Side-chain replacements in a minibinder against precorrin-2 dehydrogenase

The target is precorrin-2 dehydrogenase from Eubacteriales Family XIII. Incertae Sedis: MEHSSYFPLFVDLGRKKILFFGGGKIATRRIGVMSKFTNNIYLISPRATEILDEMSRKNQINWIRDSYDPSYLEDADVVFAATGDPDTDQKIVNHCRERNILVNAASNHQLCDFYFPAVIDKNQTVIGINGSGVDHSGVKELRIRIEEMLDEEYQHENKQDCHGRQK

The starting design is an 89-residue minibinder: SQEAIDNGFVQLLIDIVNRADNAEEAQKVRPFLLKKFQRWMESAGFSKKLQKELTKEFYEVFEETVENWFGPNGDGSPASADSDSDEDN

The site is mostly helical and rich in charged residues. The binder's first helix lies against target R29, G32, I51, E54, M55 and K58, and reaches R143 and E147 at its end. The following loop and second helix meet target K140, I144, E147, E148 and D151, while W69 on the binder's third helix rests against target K25, T28, T49 and I51. All structures and binding effects here are predicted, not measured.

Each round makes one replacement in the working design, meaning the best binder so far.

Round 1 is D21L, and predicted binding is reduced. Binder D21, in the loop after the first helix, forms salt bridges with target R29 and K140. With leucine there, the binder cannot be placed reliably on the target. Leucine is similar in shape but uncharged, so the likely cost is leaving those basic side chains without an acid between them.

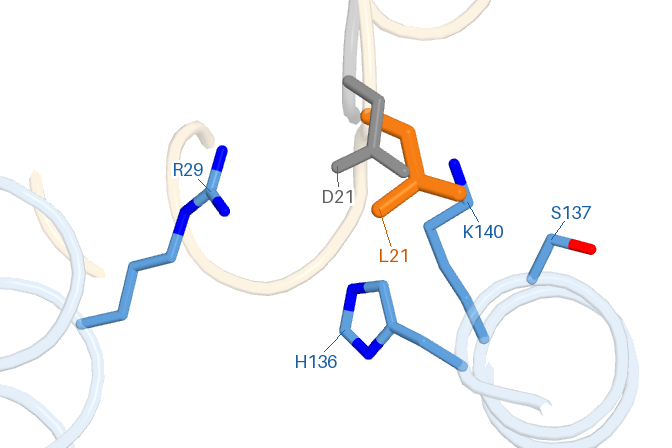
D21L overlaid on the earlier pose, with the old side chain in gray, the new one in orange, and target R29, H136, S137 and K140 in blue. The close-ups each come from a single predicted structure, whose polar contacts are dashed; the text goes by what most predictions agree on, which may be fewer bonds.

In round 2, Y59E gives a poorer predicted binder. Y59, on the binder's third helix, has no consistent contact with the target, yet the glutamate variant has no dependable binding mode. Interface contacts do not explain this. The aromatic ring may help hold the binder's helices together, a job that a charged side chain would do badly.

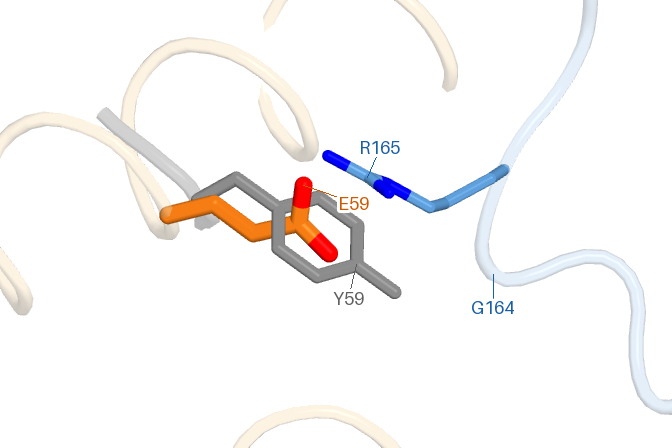
Y59E overlaid on the earlier pose, with target G164 and R165.

Round 3 tries T55F, and the predicted effect is negative. Binder T55 also sits on the third helix without a regular target partner, and the variant's placement is uncertain. One possibility is that a bulky ring does not fit where the small threonine did.

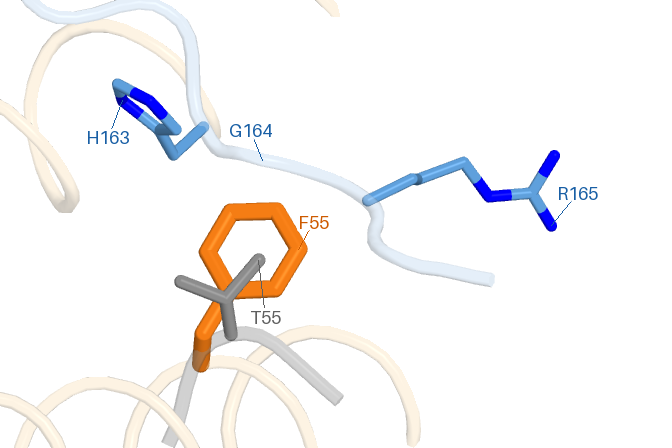
T55F superimposed on the earlier pose, with target H163, G164 and R165.

With D82S in round 4, predicted binding is essentially unchanged. D82, in the binder's tail, only grazes target K25, I26 and G84. Serine makes no lasting contact, and the binder shifts on the target. This acid seems to contribute little, but removing it brings no advantage, so D82 stays.

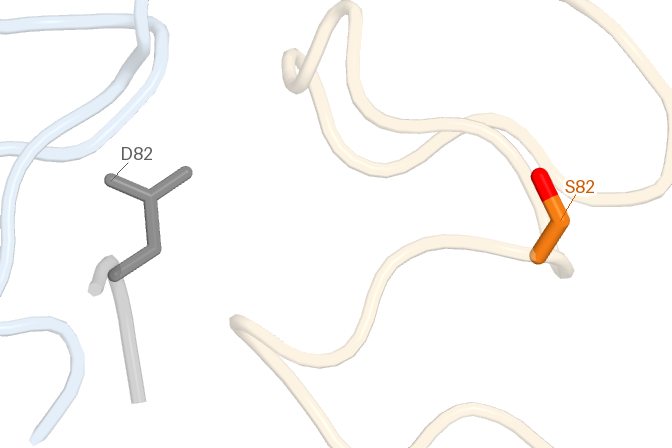
D82S with the old binder laid onto the new pose and no target residue near enough to draw.

K35L, in round 5, is computed to be about neutral. K35, on the binder's second helix, just brushes target Q155, and leucine finds no partner. The binder moves, and its R39 stops packing against target D151. A hydrophobic side chain presumably offers little without a surface to cover, and the replacement is not kept.

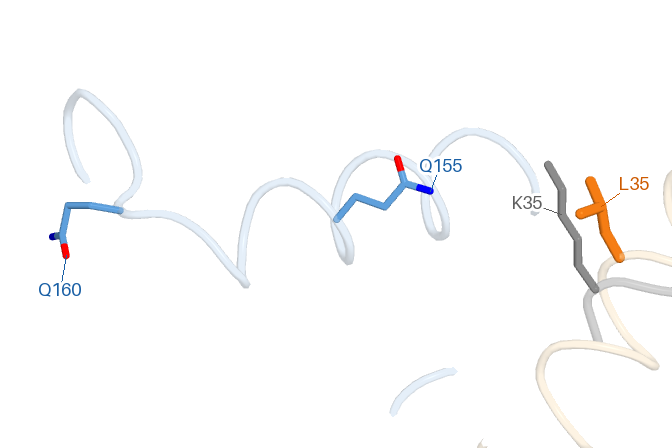
K35L, shown with target Q155 and Q160.

Round 6 tests T55Y, which is computed to be unfavorable. The binder's threonine has no stable target contact to lose, but tyrosine, like phenylalanine, leaves the complex poorly defined. Having a hydroxyl on the ring does not help, which suggests that the trouble is aromatic bulk.

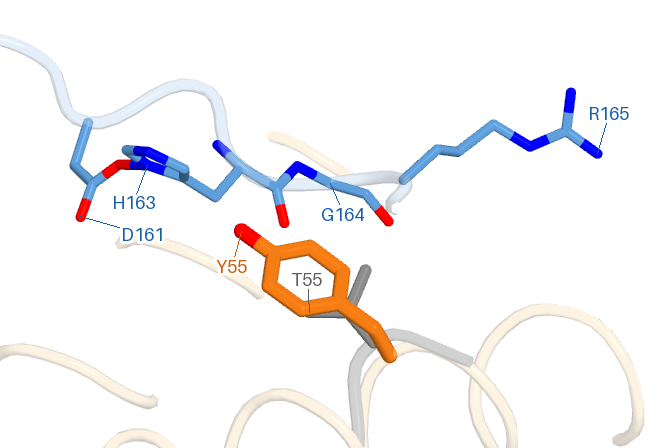
T55Y overlaid on the earlier pose, with target D161, H163, G164 and R165.

Round 7 is D75P, and predicted binding is improved. In the loop after the binder's third helix, aspartate has no persistent target contact, whereas proline lies against target K25 and T49, part of the patch used by binder W69. The pose shifts, and binder R39 loses its packing against target D151. Proline probably helps by offering a small nonpolar surface and restricting the loop's backbone. D75P enters the working design.

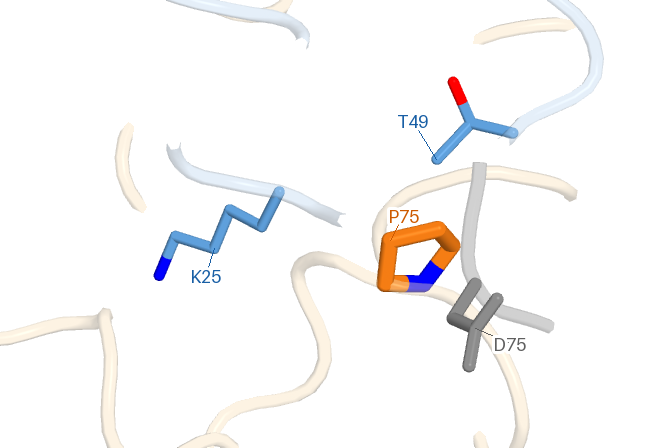
D75P with target K25 and T49, the old binder laid onto the new pose.

In round 8, R19Y gives a better predicted binder. At the end of the binder's first helix, arginine forms a salt bridge with target E147 but sits close to the positive charge of target R143. Tyrosine packs against target R143, I144 and E147 and hydrogen bonds to E147. It plausibly relieves the repulsion while covering the nonpolar parts of these side chains. Elsewhere, binder D21 gains a hydrogen bond to target H136, binder F32 reaches target I144, and binder R39 again rests on target D151. R19Y is carried forward.

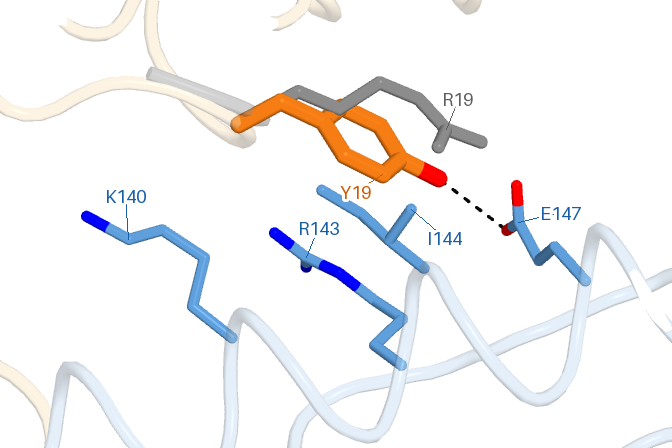
R19Y, shown with target K140, R143, I144 and E147.

For L13K in round 9, the predicted effect is positive. Leucine on the binder's first helix touches target I51. Lysine keeps that contact and adds a salt bridge to target E54, so its hydrocarbon stem and charged tip appear well suited to a hydrophobic spot bordered by an acid. Binder K36 also gains a salt bridge to target E147, although packing is lost between binder V17 and target I51 and between binder Y19 and target E147. L13K joins the working design.

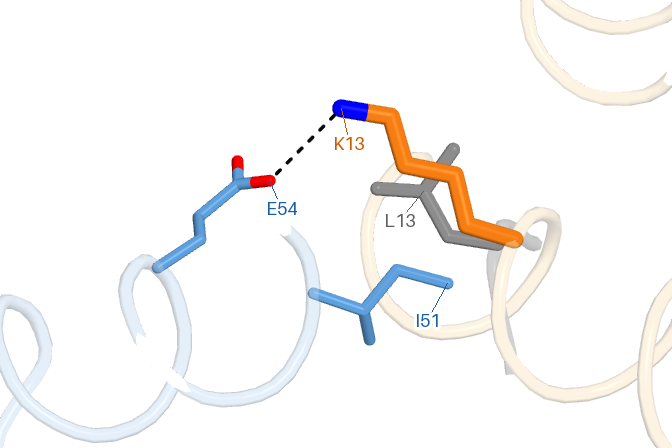
L13K, shown with target I51 and E54.

Round 10 tries A20Q, and predicted binding is reduced. This binder loop residue hydrogen bonds to target R29 through its backbone with either side chain. Its neighbors fare worse: binder D21 loses its salt bridge to target R29 and its hydrogen bond to H136, and binder Y19 comes away from target I144. New contacts from binder N7, V17 and P75 to target Q60, I51 and K25, respectively, do not compensate. The larger side chain probably disturbs the loop, and alanine stays.

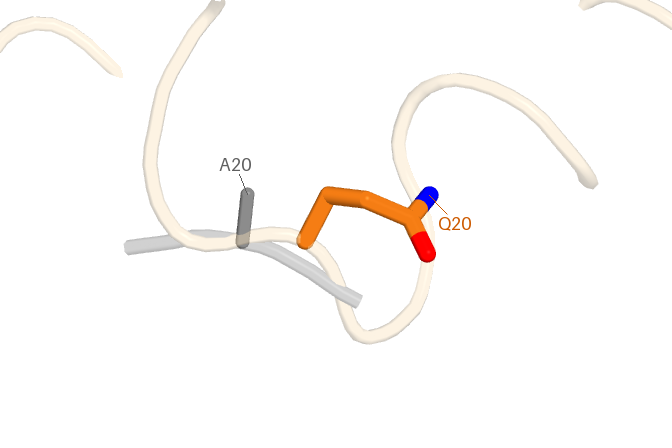
A20Q, with no target residue close enough to be drawn.

E87D, in round 11, leaves predicted binding about the same. Either acid in the binder's tail forms a salt bridge with target R29 and leans on target H136, so the shorter reach seems sufficient. A hydrogen bond appears between binder N7 and target Q60 without evident benefit. The working design keeps E87.

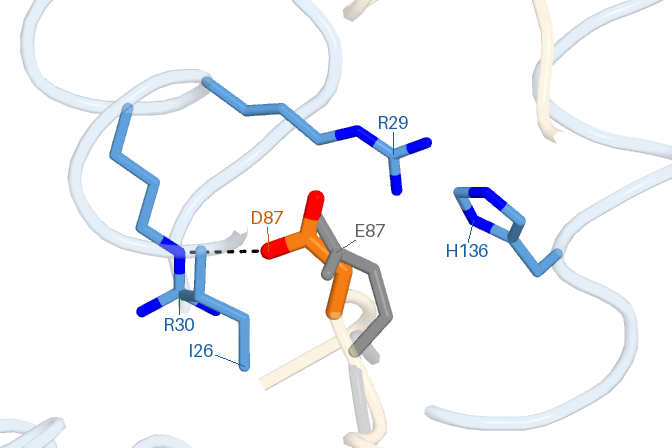
E87D, shown with target I26, R29, R30 and H136.

Round 12 is V17A, and the predicted effect is strongly negative. V17, on the binder's first helix, makes a backbone hydrogen bond to target R29. Alanine is left with only a glancing contact there, and binder E87 no longer packs against target H136. Since alanine has the same backbone groups, valine's bulk probably helps hold them in position. A backbone contact does not necessarily make the side chain dispensable, and V17 is retained.

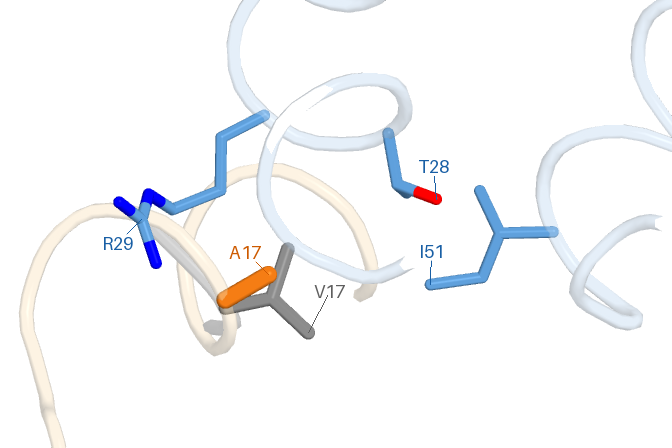
V17A, shown with target T28, R29 and I51.

In round 13, N89Q is computed to be roughly neutral. N89, the binder's terminal residue, hydrogen bonds through its backbone to target N104 and to the backbone of F116. It also bonds to the backbone of target A106 and nestles against H109 and C112. Glutamine trades all this for packing on target Y115, while binder Y19 regains its packing against target E147. The asparagine's network may be worth less than it looks, as is common at flexible chain ends. The replacement is not adopted.

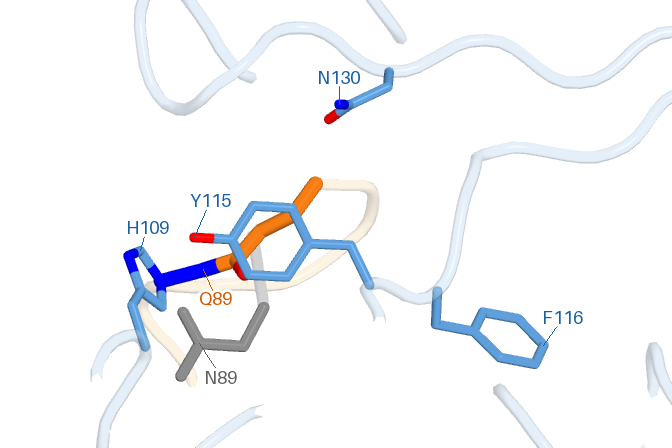
N89Q with target H109, Y115, F116 and N130, the old binder laid onto the new pose.

Round 14 tests N89V, and predicted binding is again about unchanged. Valine gives up the asparagine's contacts and settles against target H136, which binder E87 stops packing against. Different side chains thus land in different places with similar results, suggesting an adaptable terminus. N89 remains.

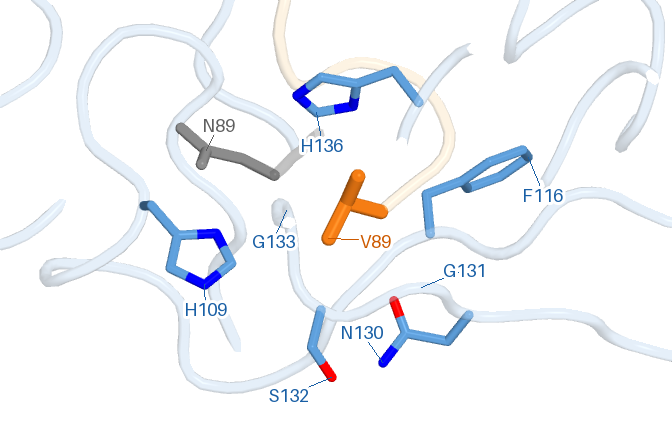
N89V with target residues including H109, F116, N130 and H136, the old binder laid onto the new pose.

V29M, in round 15, yields a comparable predicted binder. Valine on the binder's second helix hardly reaches target I144, while the longer methionine packs against it. Binder N7 gains a hydrogen bond to target Q60 and binder Y19 packs against target E147, but binder K36 loses its salt bridge to that same glutamate. The gains and the loss may offset each other, and V29 stays.

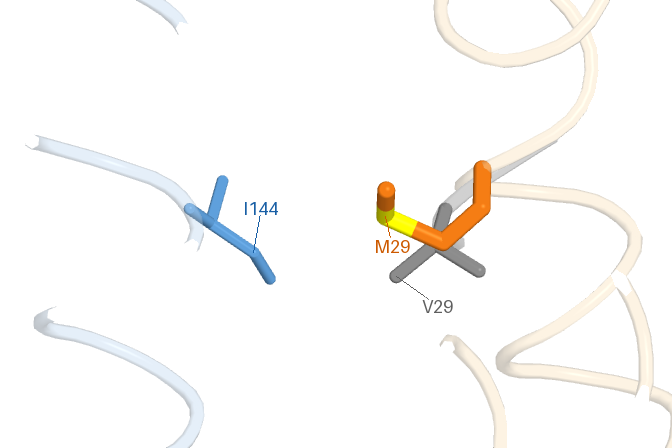
V29M, shown with target I144.

The best design overall carries L13K, R19Y and D75P, and is a far better predicted binder than the start, with a confidently modelled interface: SQEAIDNGFVQLKIDIVNYADNAEEAQKVRPFLLKKFQRWMESAGFSKKLQKELTKEFYEVFEETVENWFGPNGPGSPASADSDSDEDN

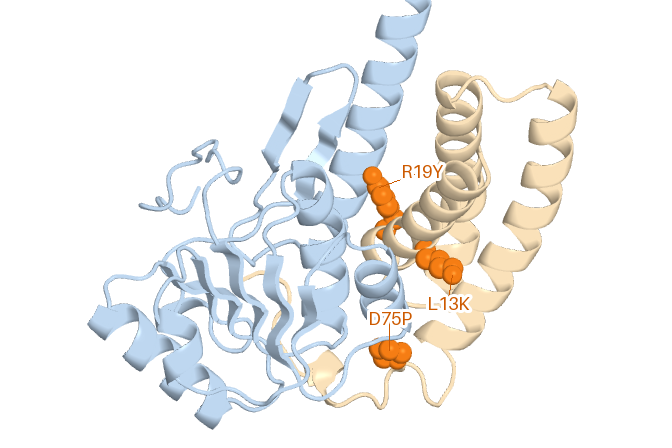
The whole final complex, with the target in pale blue, the binder in pale orange, and side chains that differ from the start as orange spheres.

For this target, the predictions favor a binder whose residues 17 to 21 fit closely around target R29, K140 and R143. That means valine at 17, a small alanine at 20 and an acid at 21. At 19, tyrosine is preferred to arginine, which brings a like charge near target R143. Farther out, the predictions favor lysine at binder position 13, serving both target I51 and E54, and proline at 75 against target T49. Binder V10, I14, N18, E25, F32, R39 and W69 also line the modelled interface, though no replacement tests them.

The replacements to avoid are those that shrink binder V17, enlarge A20 or remove the charge of D21, along with aromatics at 55 and glutamate at 59, even though neither of those positions has a steady target contact. The replacements tried at binder positions 29, 35, 82, 87 and 89 make little difference to predicted binding.